Mutating a nanobody against a DUF3343 protein

The surface covered by the binder consisted of part of a helix, a short stretch of strand and the loop between them, with charged and hydrophobic side chains lying close together. It belongs to a DUF3343 domain-containing protein from Bacteroidota, and the sequence used may represent just one domain.

Target sequence: MEERRVFLFRNIHNVIQGEKAILEKGYWYQIIPVPSNISSECGMCIHIKENDYKFVKHLLETKGIAHSIEII

The binder was a nanobody (VHH) of 117 residues, numbered here sequentially along the chain.

Starting sequence: EVQLVESGGGLVQPGGSLRLSCAASGGTISTSWVGWFRQAPGKEREFVAAISSSIGSTAYADSVKGRFTISADNSKNTAYLQMNSLKPEDTAVYYCAKRSSGGFDDWGQGTLVTVSS

The two are predicted to dock like this:
């Protein structure tokens, strides 16, 4: 089973901010429900390709968008 | 299945303006991101601009911010790209695309924009 790199956010507003930033830089992404075995304040997360996640992490840090990273 | 048809491309001088249209049928554009990508000869297709009416958000590539404006008329199921202050490097085939769950999967045929004196 392939593992998926996801970004977790505190609320839906942060998800929207993250999505916009990611889209503007041309990265592939998918918004998916957070799995029930992961504690999260927001029920949605952003799935990023494994080769891209470090660049996306830097992007979100630069934009000041609070996040955490999980492998699911 | 949604069908997307672009129009409005053409030849324009540097500094000029064009408005592209993306008319959709077989599905609505108001529930997801719809936008524009472009591909110049010998280059990879790149993101230009997108709009989501459902979340009230727009997105722009850095190279077009301040010059291009995306909008939508949901009653006509149509998205528009207003391109101002055009440069030779904006020359490309412009594709309309609609996002599905896995990415931008619905694409139009493209419309050619040539910016040249």
């Amino acid at each position: 089973m392939e593992e998926r790199r996801v970004f977790l956010f505190r609320n839906i507003h942060n998800v929207i901010q993250g999505e916009k930033a990611i889209l503007e830089k041309g990265y592939w992404y998918q918004i998916i429900p957070v799995p029930s075995n992961i504690s999260s304040e927001c029920g949605m997360c952003i799935h990023i390709k494994e080769n891209d996640y470090k660049f996306v992490k830097h992007l979100l840090e630069t934009k000041g968008i609070a996040h955490s990273i999980e492998i699911i | 299945e949604v069908q997307l048809v672009e129009s409005g491309g053409g030849l324009v001088q540097p500094g000029g303006s064009l408005r592209l249209s993306c008319a959709a049928s077989g599905g609505t554009i108001s529930t997801s991101w719809v936008g524009w990508f472009r591909q110049a000869p010998g280059k990879e297709r790149e993101f230009v601009a997108a709009i989501s009416s459902s979340i009230g958000s727009t997105a722009y590539a850095d190279s077009v911010k301040g010059r291009f404006t995306i909008s939508a008329d949901n009653s006509k199921n149509t998205a528009y790209l207003q391109m101002n202050s055009l440069k030779p490097e904006d020359t490309a085939v412009y594709y309309c695309a609609k996002r599905s769950s896995g990415g931008f999967d619905d694409w139009g045929q493209g419309t050619l924009v040539t910016v040249s004196s």

Every structure and every effect on binding was computed, not measured. All mutations were in the nanobody, and each mutant was made from and compared with the working design, the best sequence up to that point. The starting sequence could not be placed on the target with confidence.

1. The first mutant had phenylalanine in place of Trp33 in CDR1 and serine in place of Arg99 in CDR3. Predicted binding was weaker. The pair trimmed an aromatic ring and removed a positive charge, but neither sequence had a reliable pose to explain the result.

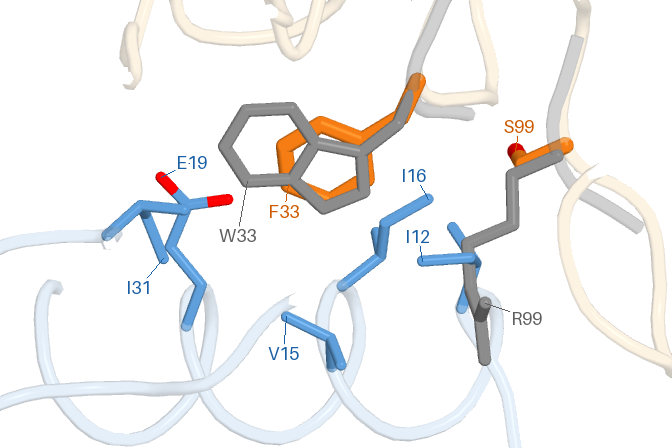
Phe33 and Ser99 near target Ile16, Glu19 and Ile31, with the earlier binder overlaid on the mutant's pose: old side chains are gray, new ones orange and target residues blue. Only one of the repeated predictions is pictured each time, with dashes for its possible hydrogen bonds; some don't hold up in repeat predictions, and the text doesn't count them.

2. Phenylalanine in place of Ile55 and tyrosine in place of Ala59, both in CDR2, were together predicted to be deleterious. Two added aromatic rings left the binder's placement uncertain.

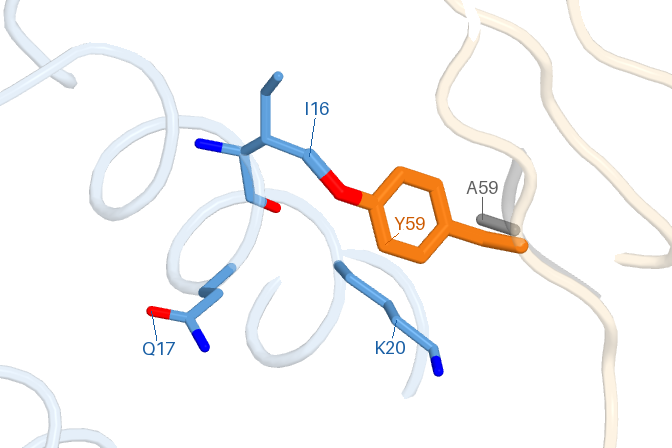
Tyrosine in place of Ala59, in an overlay with target Ile16, Gln17 and Lys20.

3. With isoleucine in place of both Ala59 in CDR2 and Phe104 in CDR3, predicted binding was weaker. No dependable model of the complex emerged, so neither mutation could be tied to a contact.

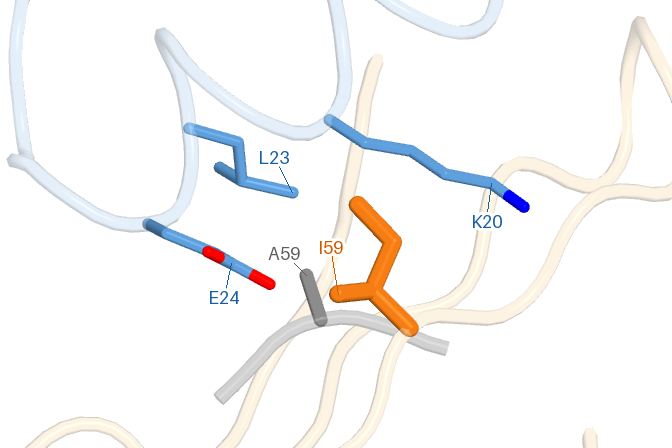
Isoleucine in place of Ala59, with target Lys20, Leu23 and Glu24.

4. Tryptophan in place of Thr58 in CDR2, combined with leucine in place of Arg99, was predicted to be deleterious. Both made the loops more hydrophobic without settling the binder on the target.

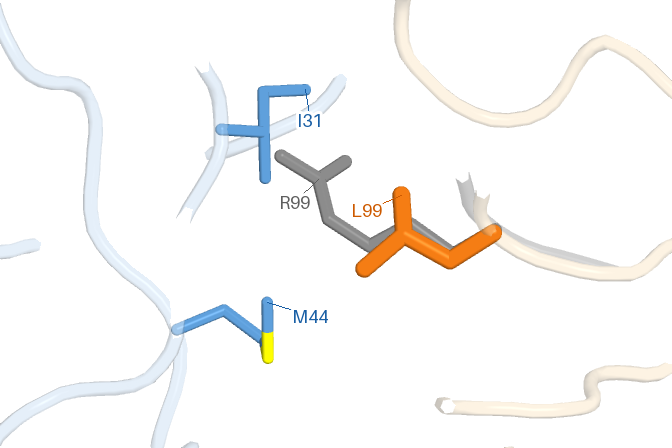
Leucine in place of Arg99, in an overlay with target Ile31 and Met44.

5. Leucine in place of Arg99 came next with glutamine in place of Thr58, and predicted binding was weaker. A polar residue at 58 thus failed to rescue the pair, and the pose remained unresolved.

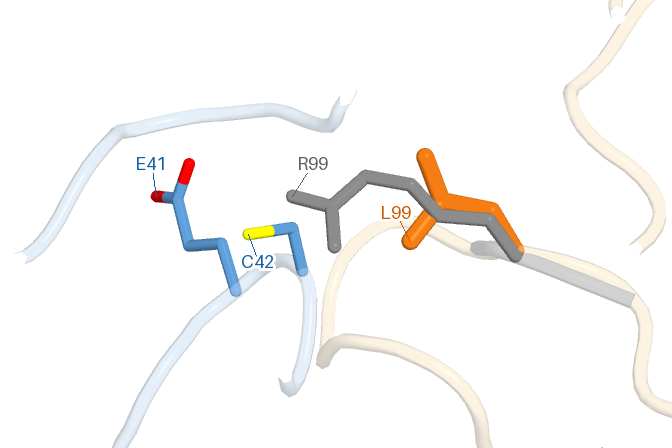
Leucine in place of Arg99, in an overlay with target Glu41 and Cys42.

6. Histidine in place of Gly102 in CDR3 was predicted to be deleterious on its own. Glycine permits backbone shapes that other residues resist, which might have mattered, but there was no trustworthy pose to check.

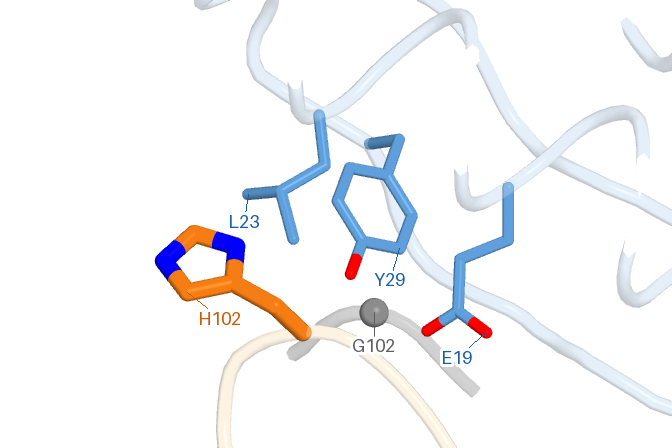
Histidine in place of Gly102, in an overlay with target Glu19, Leu23 and Tyr29.

7. Leucine in place of Ser101 and methionine in place of Gly103, both in CDR3, gave stronger predicted binding, and this mutant became the working design. The binder now had a confident pose. Met103 lay against target Trp28 and Gln30, while Leu101 only grazed target Gln30 and Ile31. A long, flexible side chain can spread over a tryptophan ring, which may have helped anchor the loop, although the two mutations were not tested separately.

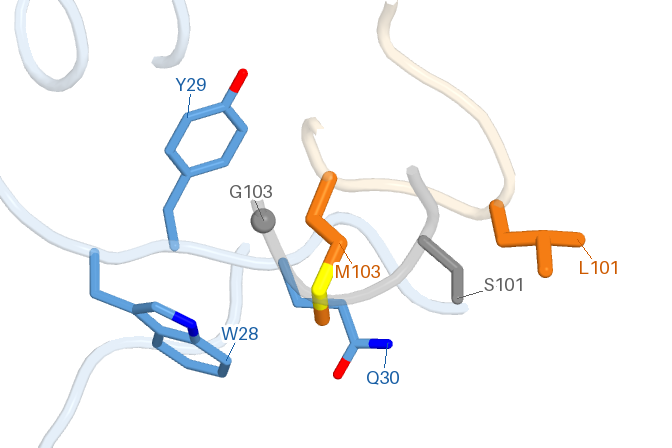
Leu101 and Met103, with target Trp28, Tyr29 and Gln30.

8. With glycine in place of Arg99 and aspartate in place of Gly102, predicted binding was far weaker. Arg99 had packed against target Glu19 and formed a salt bridge with it, and Gly102 had made a backbone-to-backbone hydrogen bond with target Ile31. The mutant could no longer be placed reliably. Losing the charge pair, adding a negative charge or restricting the backbone could each have contributed.

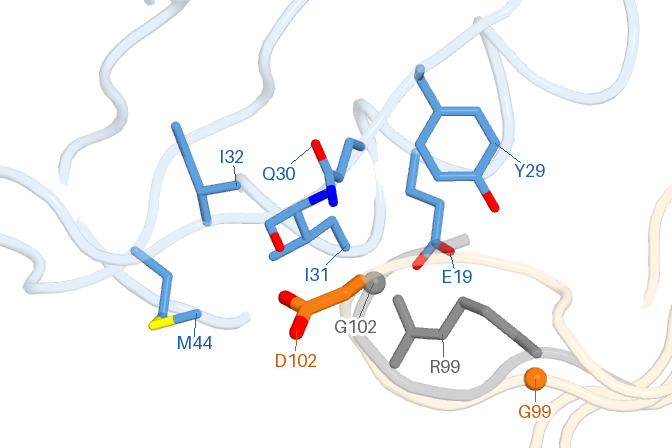
Gly99 and Asp102, in an overlay with target Glu19, Tyr29, Gln30 and Ile31.

9. Glycine in place of Leu101 was predicted to be beneficial and was carried forward. Leucine had only brushed target Gln30 and Ile31, and glycine made no lasting contact at all. The contacts did not explain the gain, though extra freedom in the loop was a possibility.

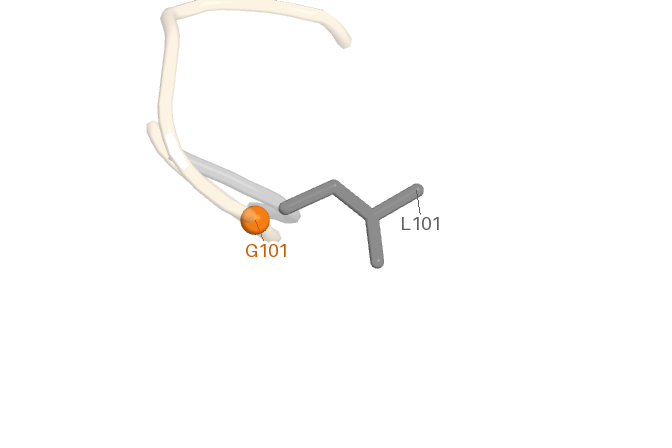
Glycine in place of Leu101, with no target residue close enough to draw.

10. Arginine in place of Ser52 and leucine in place of Ser57, both in CDR2, strengthened predicted binding and joined the working design. Ser52 had made no consistent contact, whereas Arg52 lightly touched target Ile16 and Glu19. Position 57 gave up a hydrogen bond to target Lys20 for a faint contact with target Ile16. A positive charge near the glutamate and a hydrophobic group near the isoleucine made chemical sense, but such light contacts were thin evidence.

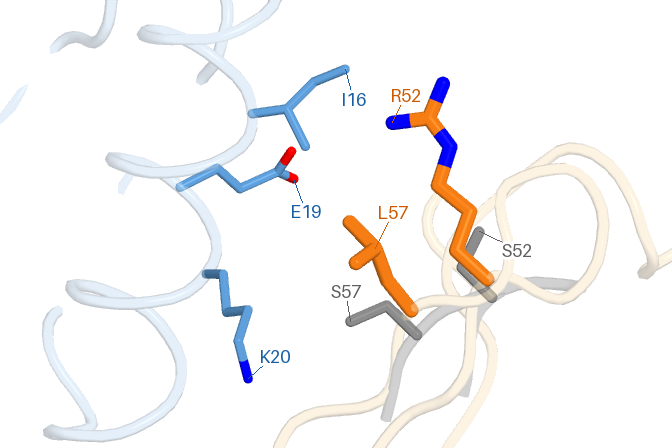
Arg52 and Leu57, with target Ile16, Glu19 and Lys20.

11. Tyrosine in place of Trp33 and lysine in place of Met103 gave stronger predicted binding, and both were kept. Tyr33 still rested on target Glu19 and Leu23, though without tryptophan's hydrogen bond to that glutamate. Lys103 packed against target Trp28 and Gln30 as methionine had, and its charged tip could suit an aromatic ring. Elsewhere, the Gly101 backbone gained a hydrogen bond to target Gln30, and Phe104 came to lie against target Tyr29. The pair may have seated CDR3 better.

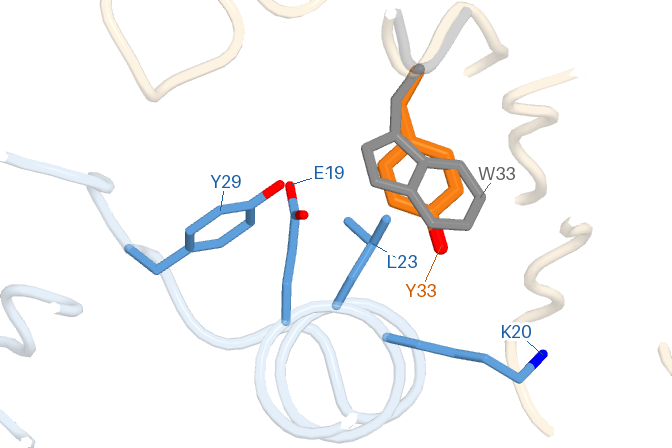
Tyrosine in place of Trp33, with target Glu19, Lys20, Leu23 and Tyr29.

12. Phenylalanine in place of Tyr33, together with tyrosine in place of Gly102, was predicted to be strongly deleterious. Phe33 retained the packing on target Glu19 and Leu23. Tyr102 kept the backbone bond to target Ile31 and added packing on target Ile31, Ile32 and Pro33, while Leu57 gained contact with target Lys20. However, Gly101 lost its bond to target Gln30, and Lys103 left target Trp28. The new ring may have displaced CDR3, trading useful contacts for poorer ones.

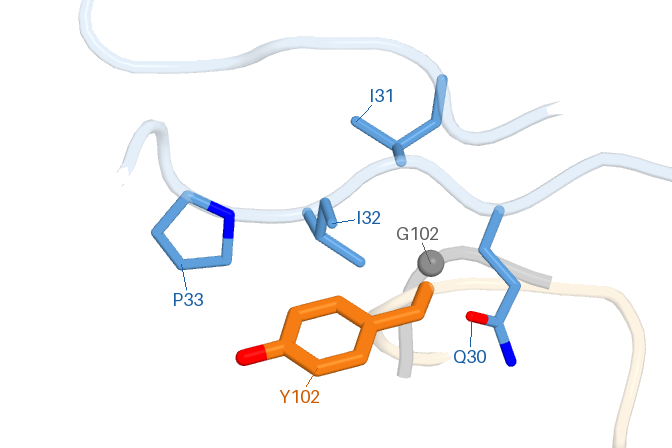
Tyrosine in place of Gly102, with target Gln30, Ile31, Ile32 and Pro33.

13. Serine in place of Ala50 in CDR2 made predicted binding far weaker. Alanine had just reached target Leu23, yet one added hydroxyl left the binder without a reliable pose. The light contact hardly accounted for so large an effect; perhaps a polar group was poorly tolerated beside that hydrophobic residue.

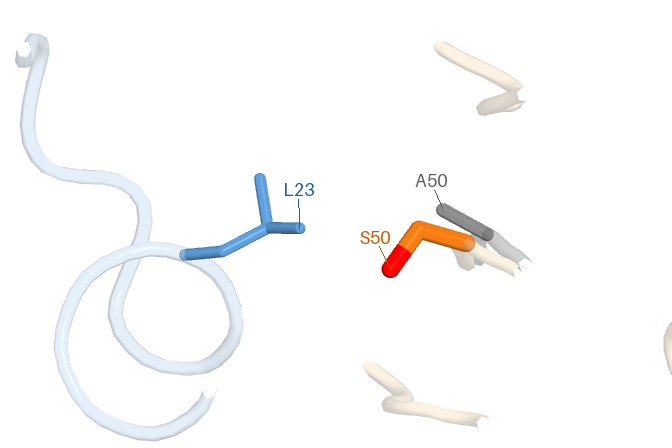
Serine in place of Ala50, in an overlay with target Leu23.

14. Leucine in place of Gly101 was predicted to be neutral, so glycine stayed. Both residues hydrogen-bonded to target Gln30 through the backbone, which needs no particular side chain. The advantage glycine showed in mutant 9 evidently depended on the surrounding sequence.

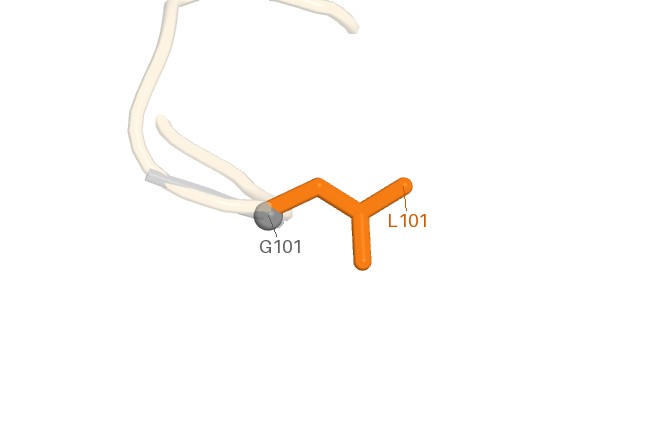
Leucine in place of Gly101, with no target residue close enough to draw.

15. Tryptophan in place of Tyr33 and serine in place of Gly101 left predicted binding about the same, and the working design was retained. Trp33 packed on target Glu19 and Leu23 and regained its hydrogen bond to the glutamate. Ser101 preserved the backbone bond to target Gln30, while Arg99 lost its packing on target Tyr29. Either aromatic residue appeared acceptable at 33.

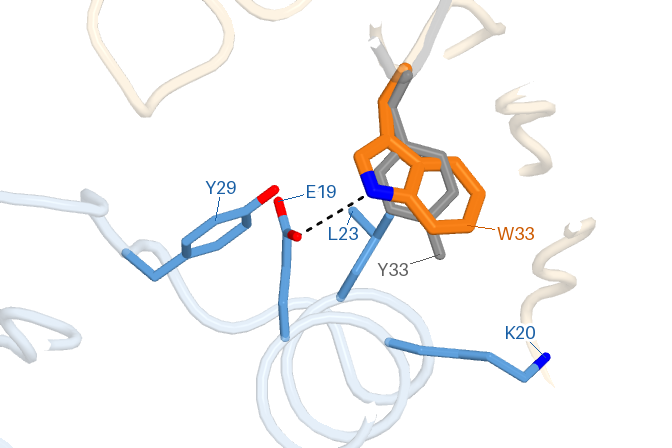
Tryptophan in place of Tyr33, with target Glu19, Lys20, Leu23 and Tyr29.

16. For glutamate in place of Tyr33 with arginine in place of Gly102, predicted binding was much weaker. The pose became uncertain, and with it the packing at 33 and the backbone bond from 102 to target Ile31. Glutamate could have repelled target Glu19 and covered target Leu23 poorly, but the bulky arginine was also a suspect.

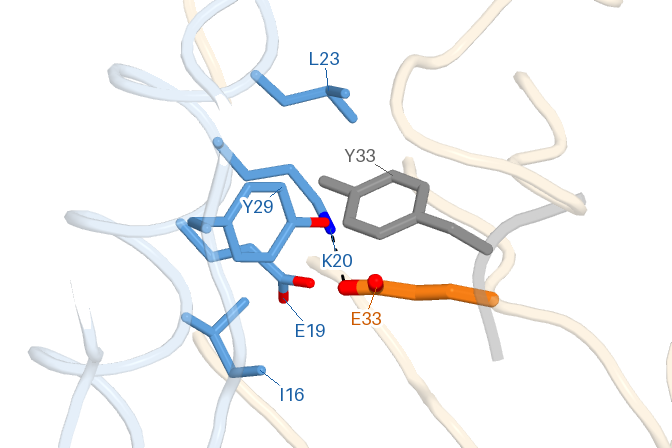
Glutamate in place of Tyr33, with target Ile16, Glu19, Lys20, Leu23 and Tyr29.

17. Phenylalanine in place of Leu57 and aspartate in place of Gly102 were predicted to be strongly deleterious. Leu57 had only skimmed target Ile16, whereas Gly102 had bonded to the backbone of target Ile31. As in mutant 8, which also carried Asp102, no convincing pose remained. That recurrence pointed toward the aspartate without clearing the phenylalanine.

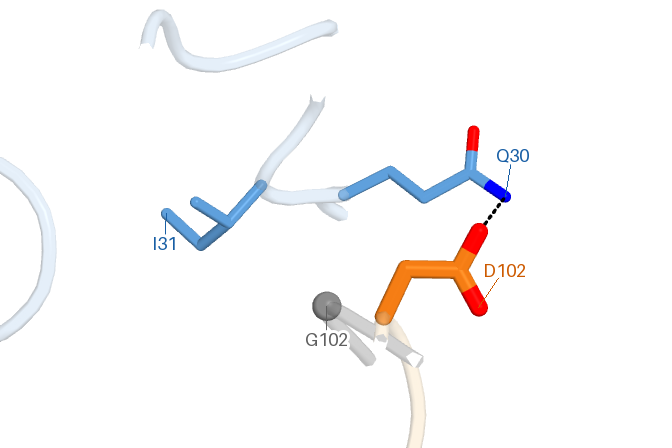
Aspartate in place of Gly102, with target Gln30 and Ile31.

18. Leucine in place of Ile29 in CDR1, paired with glycine in place of Lys103, weakened predicted binding greatly. Neither residue at 29 held a contact with the target. Gly103 merely brushed target Tyr29 and Gln30, whereas lysine had packed on target Trp28 and Gln30, and the Gly101 hydrogen bond disappeared too. Removing the long side chain was the likelier cause.

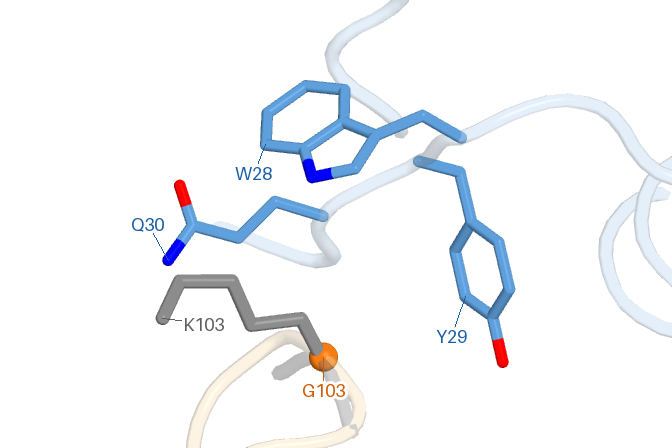
Glycine in place of Lys103, with target Trp28, Tyr29 and Gln30.

19. Asparagine in place of Gly102 and alanine in place of Lys103 were predicted to be deleterious. Asn102 packed on target Gln30 but lacked the backbone bond to target Ile31, and Ala103 made no stable contact. Arg99 gained a hydrogen bond to target Tyr29 but stopped packing on target Glu19. Gly101 lost its bond to target Gln30, and Phe104 its packing on target Tyr29, suggesting that the whole loop had shifted.

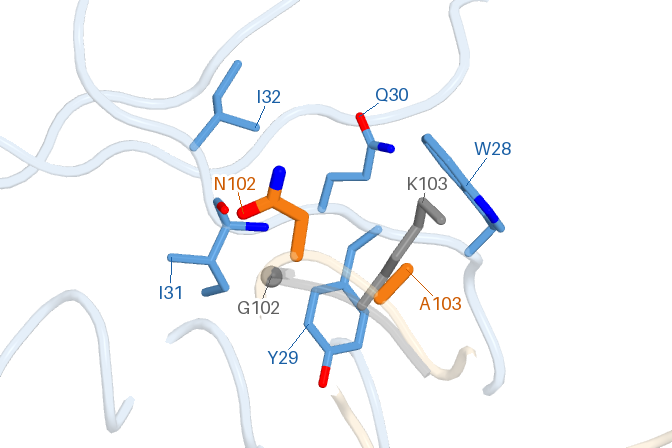
Asn102 and Ala103, with target Trp28, Tyr29, Gln30, Ile31 and Ile32.

The best design overall was mutant 11, which differed from the start by Tyr33, Arg52, Leu57, Gly101 and Lys103. Its modelled interface was confident, and its predicted binding was far stronger than that of the starting sequence.

Final sequence: EVQLVESGGGLVQPGGSLRLSCAASGGTISTSYVGWFRQAPGKEREFVAAIRSSIGLTAYADSVKGRFTISADNSKNTAYLQMNSLKPEDTAVYYCAKRSGGKFDDWGQGTLVTVSS

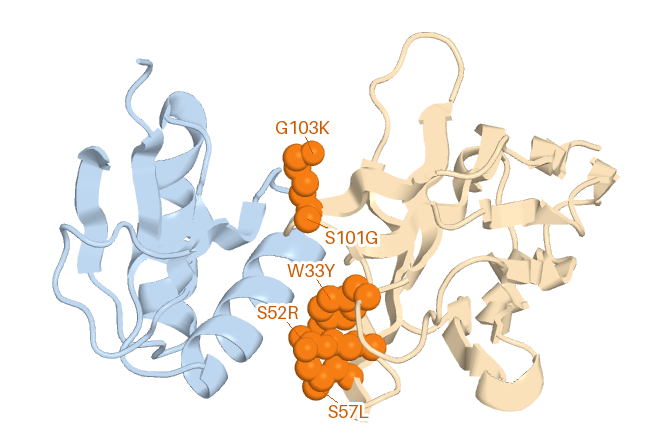
The whole final complex, with the target pale blue, the binder pale orange and side chains that differ from the start as orange spheres.

Along the target's strand and adjoining loop, the predictions favored a closely fitted CDR3. Glycine at 102 bonded to the backbone of target Ile31, and a long side chain at 103, lysine or methionine, covered target Trp28 and Gln30. Arg99 formed a salt bridge with target Glu19 and packed on target Tyr29, while Phe104 lay against target Leu23 and Tyr29. Position 101 worked through its backbone and accepted glycine, leucine or serine.

On the helix, the predictions favored tyrosine or tryptophan at 33 over target Glu19 and Leu23, alanine at 50, and Arg52 with Leu57 as a pair. Unchanged binder residues completed the interface. Ile55 packed on target Ile16, and Phe47 and Ala59 on target Leu23 and Glu24. The backbones of Thr58 and Tyr60 hydrogen-bonded to target Lys20 and Glu24, respectively, and framework residues Asp62 and Lys65 formed salt bridges with target Lys25 and Glu24, respectively.

The predictions disfavored serine at 50, and every mutant that replaced Gly102 or Arg99, put glycine or alanine at 103, or put glutamate at 33. Most of those mutations came in pairs, so their individual costs remained uncertain.